The target, a winged helix-turn-helix transcriptional regulator from a Chloroflexota bacterium: MDMDAFAALGDPTRRQLVQWLAVRPATATELSARLPVTRQAVVKHLGILEDARIVAKRRDGREVRYRIEAERLDAAAKWIAAVTARWEARLSRLKSHLEGS

The starting binder, a nanobody (VHH): EVQLVESGGGVVQPGRSLRLSCAASGFAFRIRVMHWVRQAPGKGLEWIGNIFVFGDTEYNPSLKSLVTISRDDSTNTLYLQMNSLRAEDTAIYYCARNAFDSTSSSYDYVYLDYWGKGTLVTVSS

Predicted structure:
Amino acid sequence: MDMDAFAALGDPTRRQLVQWLAVRPATATELSARLPVTRQAVVKHLGILEDARIVAKRRDGREVRYRIEAERLDAAAKWIAAVTARWEARLSRLKSHLEGS
Amino acid sequence: EVQLVESGGGVVQPGRSLRLSCAASGFAFRIRVMHWVRQAPGKGLEWIGNIFVFGDTEYNPSLKSLVTISRDDSTNTLYLQMNSLRAEDTAIYYCARNAFDSTSSSYDYVYLDYWGKGTLVTVSS
Repeated sequence: MDMDAFAALGDPTRRQLVQWLAVRPATATELSARLPVTRQAVVKHLGILEDARIVAKRRDGREVRYRIEAERLDAAAKWIAAVTARWEARLSRLKSHLEGS
Repeated sequence: EVQLVESGGGVVQPGRSLRLSCAASGFAFRIRVMHWVRQAPGKGLEWIGNIFVFGDTEYNPSLKSLVTISRDDSTNTLYLQMNSLRAEDTAIYYCARNAFDSTSSSYDYVYLDYWGKGTLVTVSS
């Protein structure tokens, strides 16, 4: 997993989009109905997620639907879990150092 | 194969708390939206809530103050914490997996593609 996926999932709006796309594939219009952002902003965020290969778009008739790239999301989520665990270990070590000697 | 096995049900006294577990296997649990649903005797299905891939939760507004859904992706386990149980909380409790349909444009009940067999919770005085 590269840092592009980590950066793409660092934004709260992009995480919300991924969470909803994990429910089912959706159009930008459908996603914008669930978030307090414009459809144009949703399309911009989806572009960032697409560049990181977390989501893909497919043409379905006259509409464009976005969907999760399962393998890429799994890898990104696994990497985030590992980073979070290392951060918690560092904070615990720092806390022990500051409280004891 | 995909399996969902609920556990932790039983007889509890009113006012007590209970935590249900759902052991998942046969799929990439960490990337799936998971749900809890219950069915009281003689009644229809009642959605309790769901938990998203990154741990955010959404609840049935009528149950929001009584339940907490959590997940442990390292053990592939979904949890339902229920507090201040009442007789009306007597039901079979199911965990269910949200369908992951990358090609469908339709919206229907196939959202929950696998269900556990359920665990019975009886709240009796």

The site is mostly helical. One stretch of the target supplies R15, Q16, V18, Q19, W20, A22 and V23, with L9 nearby, and runs into a loop at R24 and P25. A second supplies strand residues R67 and I68, then helical residues from A70 to A81.

All three binding loops of the nanobody take part. In CDR1, R30 forms a salt bridge with target D74, I31 rests on target A70, L73 and D74, and V33 meets target A22 and V23. In CDR2, F52, V53, F54 and D56 gather around target Q19. In CDR3, N98 hydrogen-bonds to the backbone of target V23, and F100 lies against target A22, I68 and A70.

Numbering runs sequentially along each chain, without an antibody scheme. Every edit is on the binder, and each step starts from the current lead, the best design so far. All structures and binding changes here are computational predictions, not observations.

Step 1 is F54N/D56Q. Given these edits, the variant is expected to fall far short of the current lead in binding. In the lead, F54 sits against target L9, R15, V18 and Q19, with a backbone hydrogen bond to Q19, while binder D56 hydrogen-bonds to target Q16 and Q19. The variant cannot be placed reliably, so its contacts are unknown. Trading a broad nonpolar ring for a small amide could be costly, as could lengthening and neutralizing the aspartate, and this pair does not separate the two.

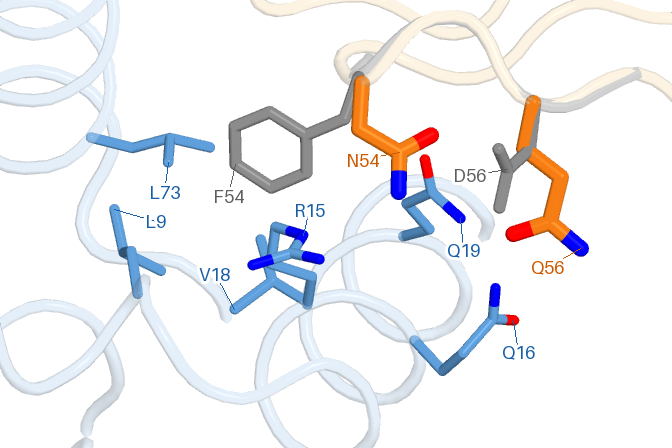
F54N/D56Q laid onto the earlier design's pose, with old side chains gray, new ones orange, and target residues including L9, R15, Q16, V18 and Q19 blue. Throughout, dashed lines are the polar contacts of just the one model drawn; the text goes by what most predictions agree on, which may be fewer bonds.

Step 2 evaluates F52L/N98T, which is predicted to hurt binding. Binder F52 covers target Q19, W20 and V23, and binder N98 reaches the backbone of that same valine. Leucine stays hydrophobic but lacks a flat aromatic face, and threonine holds its polar group closer to the main chain. Either might loosen the fit around target V23, though there is no dependable model of the complex to check.

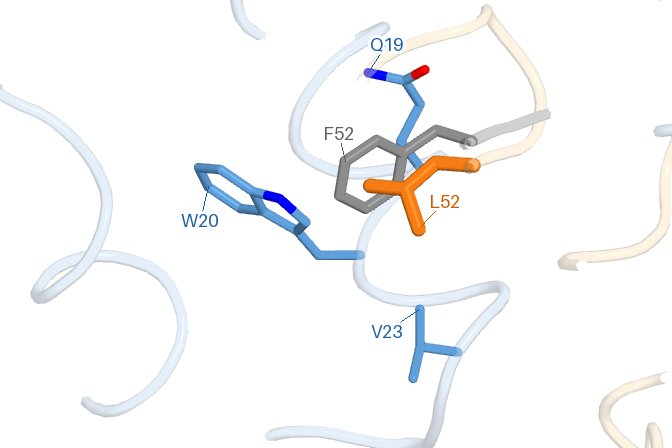
F52L beside target Q19, W20 and V23.

In step 3, the F52L/V53W variant performs worse than the current lead in predicted binding. Binder V53 ordinarily leans on target Q19, and tryptophan may be too bulky there. The variant's placement is again uncertain. F52L now appears in two weaker variants, which casts suspicion on it, but each includes another edit.

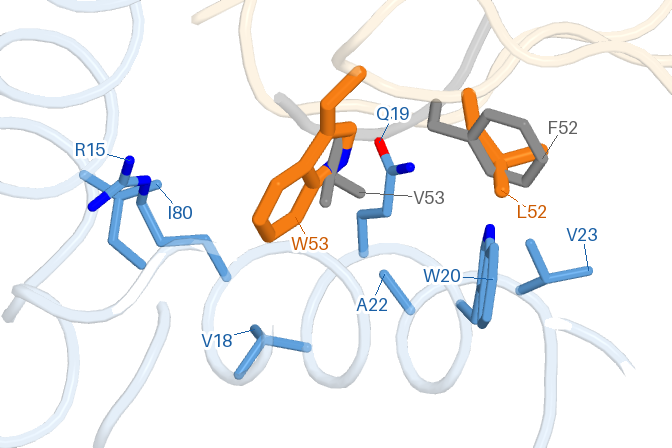
F52L/V53W among target residues including V18, Q19, W20, A22 and V23.

Step 4 makes F54L/S105N, and the variant is expected to bind far less well than the current lead. Binder S105 only grazes target D60 and R65, whereas binder F54 is closely engaged. No trustworthy pose emerges, but the loss of the ring seems the likelier cause. If so, hydrophobicity alone is not enough at position 54.

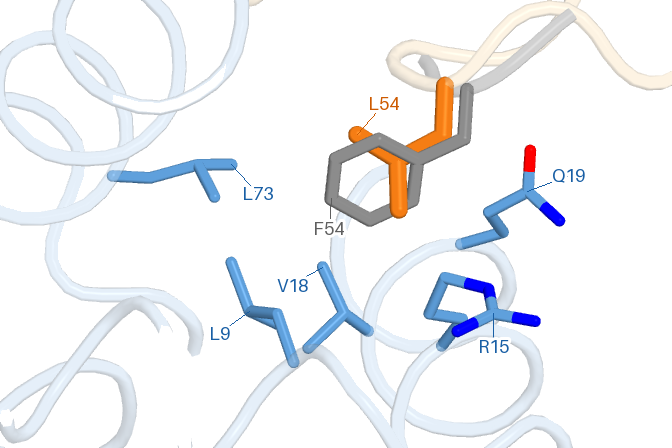
F54L with target L9, R15, V18, Q19 and L73.

Step 5 tests F54V/F100Y, which is computed to hurt binding greatly. Valine is short and branched, and probably cannot span the surface that F54 covers. Tyrosine adds a hydroxyl to a ring whose neighbors, target A22, I68 and A70, are nonpolar. Both are plausible costs, and the bound arrangement remains unresolved.

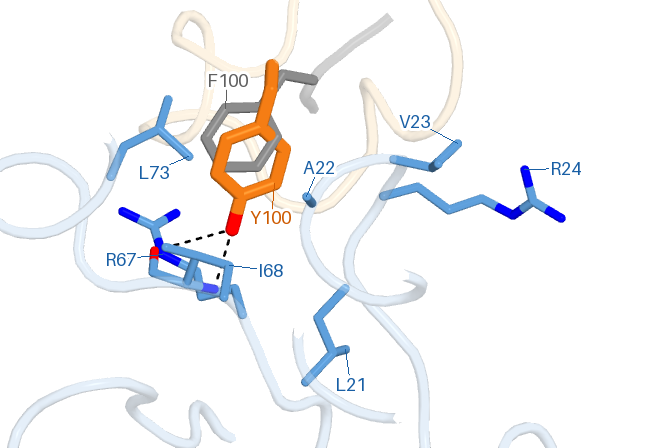
F100Y near target residues including A22, V23, R67 and I68.

In step 6, the F54S variant performs far worse than the current lead in modelled binding. It also lacks a reliable pose, but here the edit stands alone, so replacing F54 is sufficient for a large loss. The likely reason is that serine cannot cover target L9, V18 and the aliphatic portions of R15 and Q19 as a phenyl ring does.

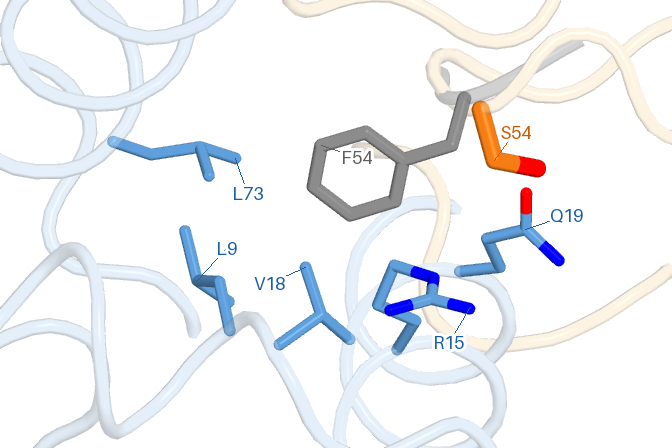
F54S laid onto the earlier design's pose, with target L9, R15, V18, Q19 and L73.

Step 7 is S102T, and the variant is expected to roughly equal the current lead in binding. Binder S102 brushes target P25, and threonine finds no lasting partner. Elsewhere, binder Y107 gains contact with target R65, while binder D108 approaches the like-charged target E30. These shifts may offset each other or simply matter little. The starting design remains the lead.

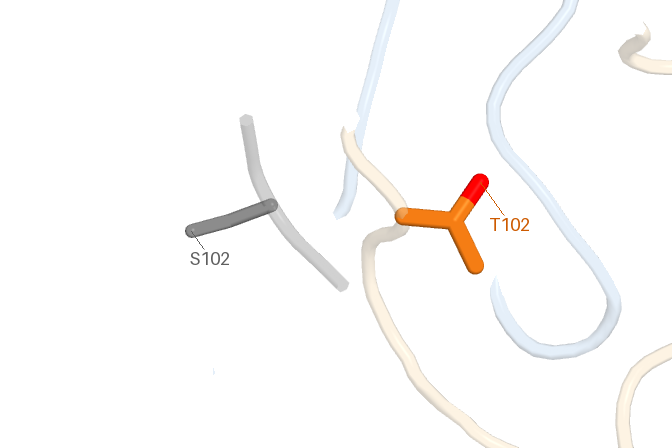
S102T, with the old binder laid onto the new pose and no target residue close enough to draw.

Step 8 evaluates V53I/Y107G, which is predicted to help binding greatly. Isoleucine keeps valine's contact with target Q19 and, with one more carbon, also reaches target A22. Binder Y107 only skims target R24, and glycine makes no persistent contact. Better filling beside the helix is an appealing explanation, but glycine could also let CDR3 settle differently, so the credit belongs to the pair. Both edits are carried forward.

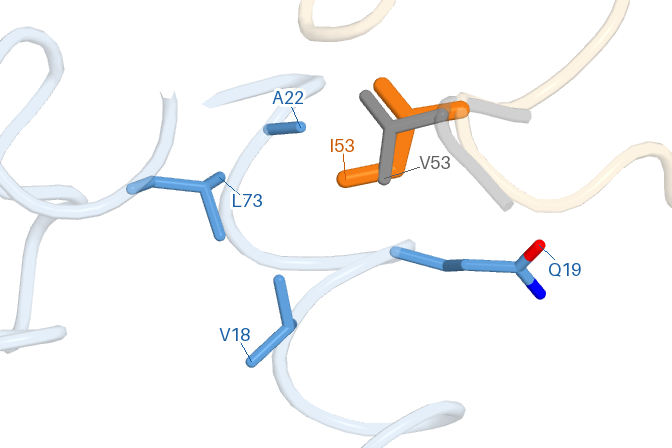
V53I with target V18, Q19, A22 and L73.

In step 9, the F54T/G55Y variant is predicted to perform far worse than the current lead. In that lead, F54 lies against target R15, V18 and Q19, and binder residues 54 and 55 both hydrogen-bond to Q19 through their backbones. Threonine removes the ring, and tyrosine may disturb a turn that glycine accommodates easily. With no secure placement for the variant, both ideas remain inferences.

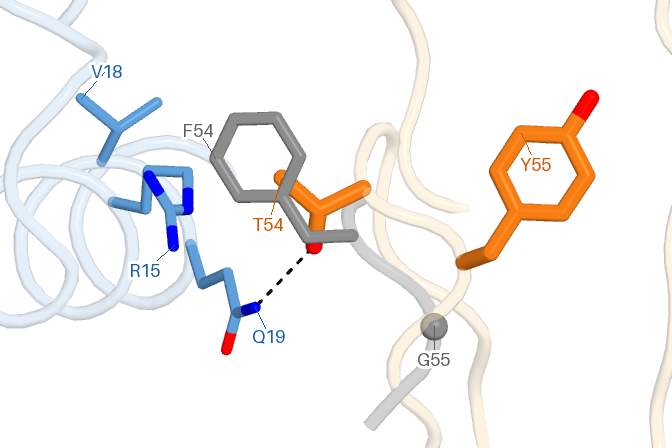
F54T/G55Y beside target R15, V18 and Q19.

Step 10 introduces T103D, with binding expected to stay about level with the current lead. Neither threonine nor aspartate holds a consistent contact with the target, so the added charge probably faces solvent. The edit is not kept.

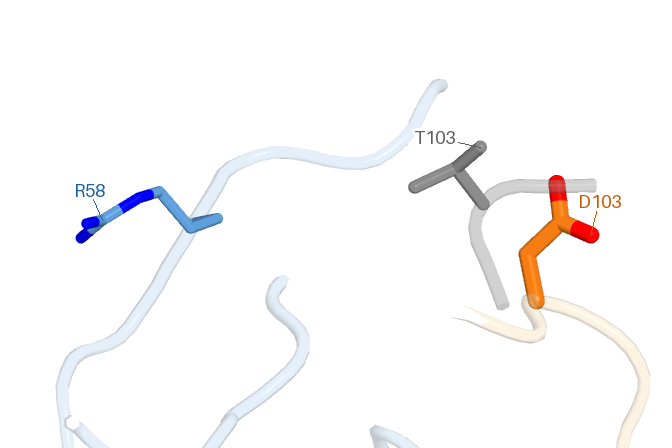
T103D with target R58.

Step 11 examines A28R/F54G, which sharply reduces predicted binding. Binder A28 is only just within reach of target D74. An arginine there might pair with the acid, but no reliable structure supports that. Glycine removes the side chain at 54 altogether, and in light of F54S, that could well account for the loss.

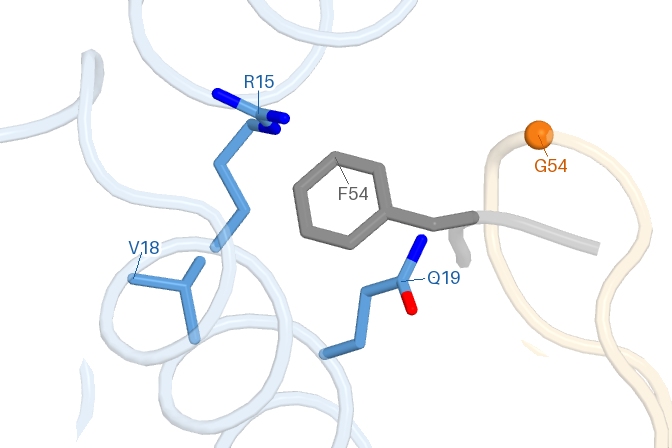
F54G with target R15, V18 and Q19.

In step 12, the F100M/V110Y variant performs better than the current lead in computed binding. Methionine touches target I68 and A70, just as phenylalanine does. Binder V110 has glancing contact with target V23 and R24, and tyrosine only with R24. These contacts do not explain the gain. A flexible methionine may fit the nonpolar patch more comfortably, but neither edit is isolated. Both join the lead.

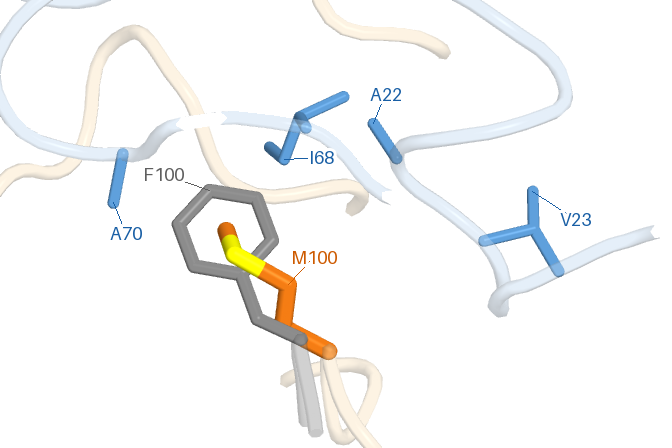
F100M with target A22, V23, I68 and A70.

Step 13 is N98W, and the variant is expected to fall far below the current lead in binding. Tryptophan retains both the contact with target V23 and the hydrogen bond to its backbone. However, binder V33 loses its own contact with that valine, while binder Y110 settles against target R24. The large indole may be crowding its neighbors out of position. A preserved hydrogen bond is no guarantee that a replacement fits.

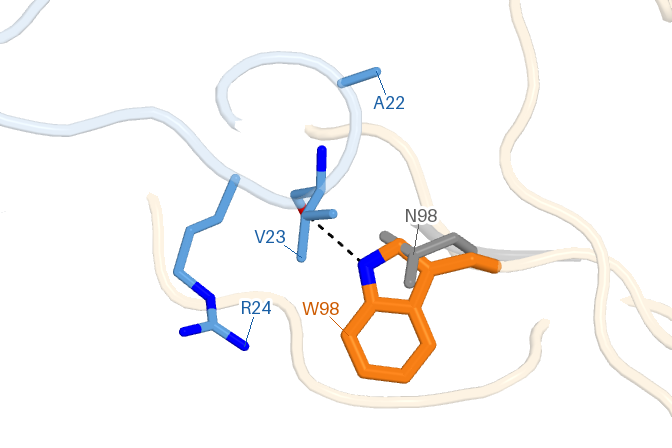
N98W with target A22, V23 and R24.

Step 14 evaluates D101F, which is predicted to help binding. Binder D101 forms a salt bridge with target R67, and phenylalanine lies against that arginine instead. Binder Y109 also gains contact with target W20 and V23, plus a backbone hydrogen bond to target R24. An exposed salt bridge often yields little, because both charges must shed water, whereas a ring can cover arginine's long chain or flat head. The gain may arise there or from a resettling of CDR3. D101F is carried forward.

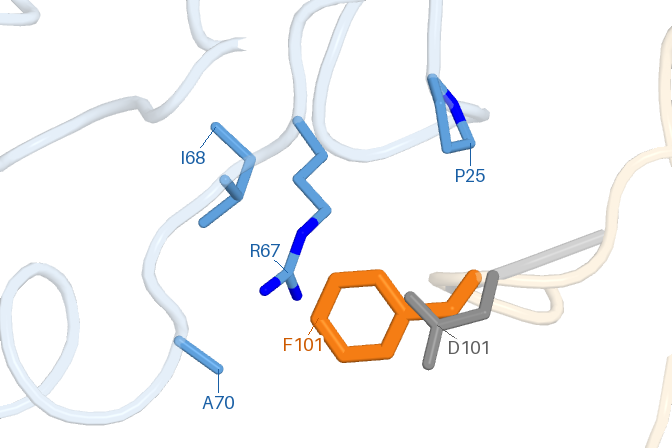
D101F with target P25, R67, I68 and A70.

In step 15, the D56K variant performs worse than the current lead in predicted binding. Lysine still touches target Q19, but the aspartate's hydrogen bonds to target Q16 and Q19 are gone. Binder F54 also loses its contact and backbone hydrogen bond with that Q19, although binder M100 gains target A22. Lysine's side chain cannot accept hydrogen bonds from the glutamine amides, which plausibly unsettles this part of CDR2.

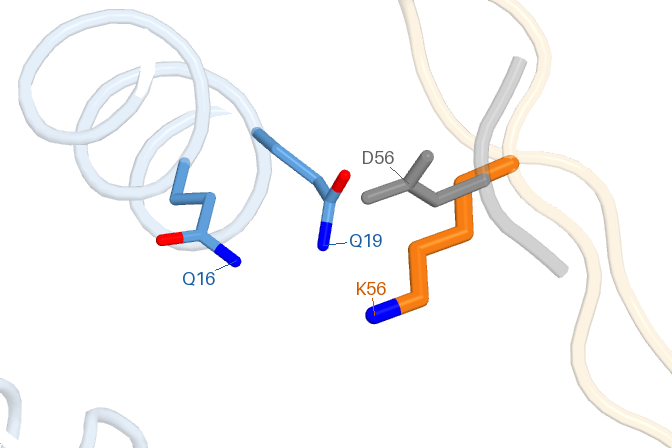
D56K with target Q16 and Q19.

Step 16 makes S104Q, and the variant is expected to bind about as well as the current lead. The backbone hydrogen bond from S104 to target R24 disappears, and glutamine finds no regular partner. Binder Y109 also stops resting against target W20, V23 and R24. That so much changes to so little effect suggests these contacts are loosely held or contribute little. The edit is not kept.

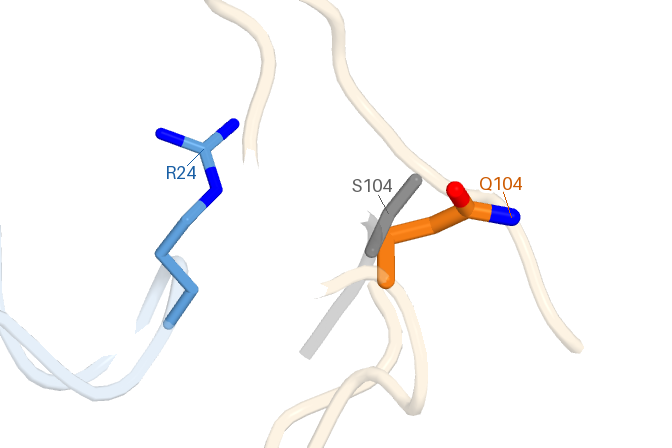
S104Q with target R24.

The best design overall is the lead from step 14, carrying V53I/F100M/D101F/Y107G/V110Y: EVQLVESGGGVVQPGRSLRLSCAASGFAFRIRVMHWVRQAPGKGLEWIGNIFIFGDTEYNPSLKSLVTISRDDSTNTLYLQMNSLRAEDTAIYYCARNAMFSTSSSGDYYYLDYWGKGTLVTVSS

It is predicted to bind far better than the start, and its interface is modelled with confidence. In this complex, binder Y109 and Y110 both lie against target W20 and V23.

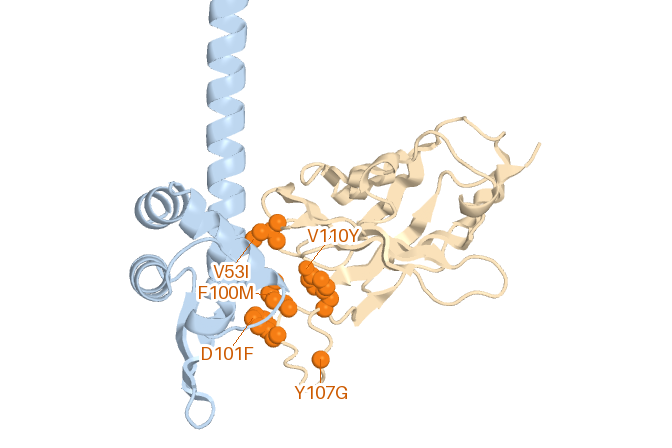
The whole final complex, with the target pale blue, the binder pale orange, and side chains that differ from the start as orange spheres.

For this target, the predictions favor a CDR2 fitted closely around target Q19. The clearest preference is phenylalanine at binder position 54, since every variant that replaces it, whether with a polar residue, an aliphatic one or glycine, fares far worse. Beside it, they favor a hydrogen-bond acceptor, aspartate, at 56. On the weaker evidence of paired edits, they also favor an aromatic ring at 52, isoleucine at 53 and glycine at 55.

In CDR3, they favor a compact polar asparagine at 98, facing the backbone of target V23, and phenylalanine over aspartate at 101, against target R67. Binder M100, G107 and Y110 belong to improved pairs, with their separate contributions unknown, while the edits tried at 102 to 104 make little difference. The CDR1 salt bridge from R30 and the nonpolar contacts of I31 and V33 persist, though no edit tests them. The changes to avoid, by these predictions, are shrinking binder F54, putting lysine at 56 and forcing tryptophan into 98.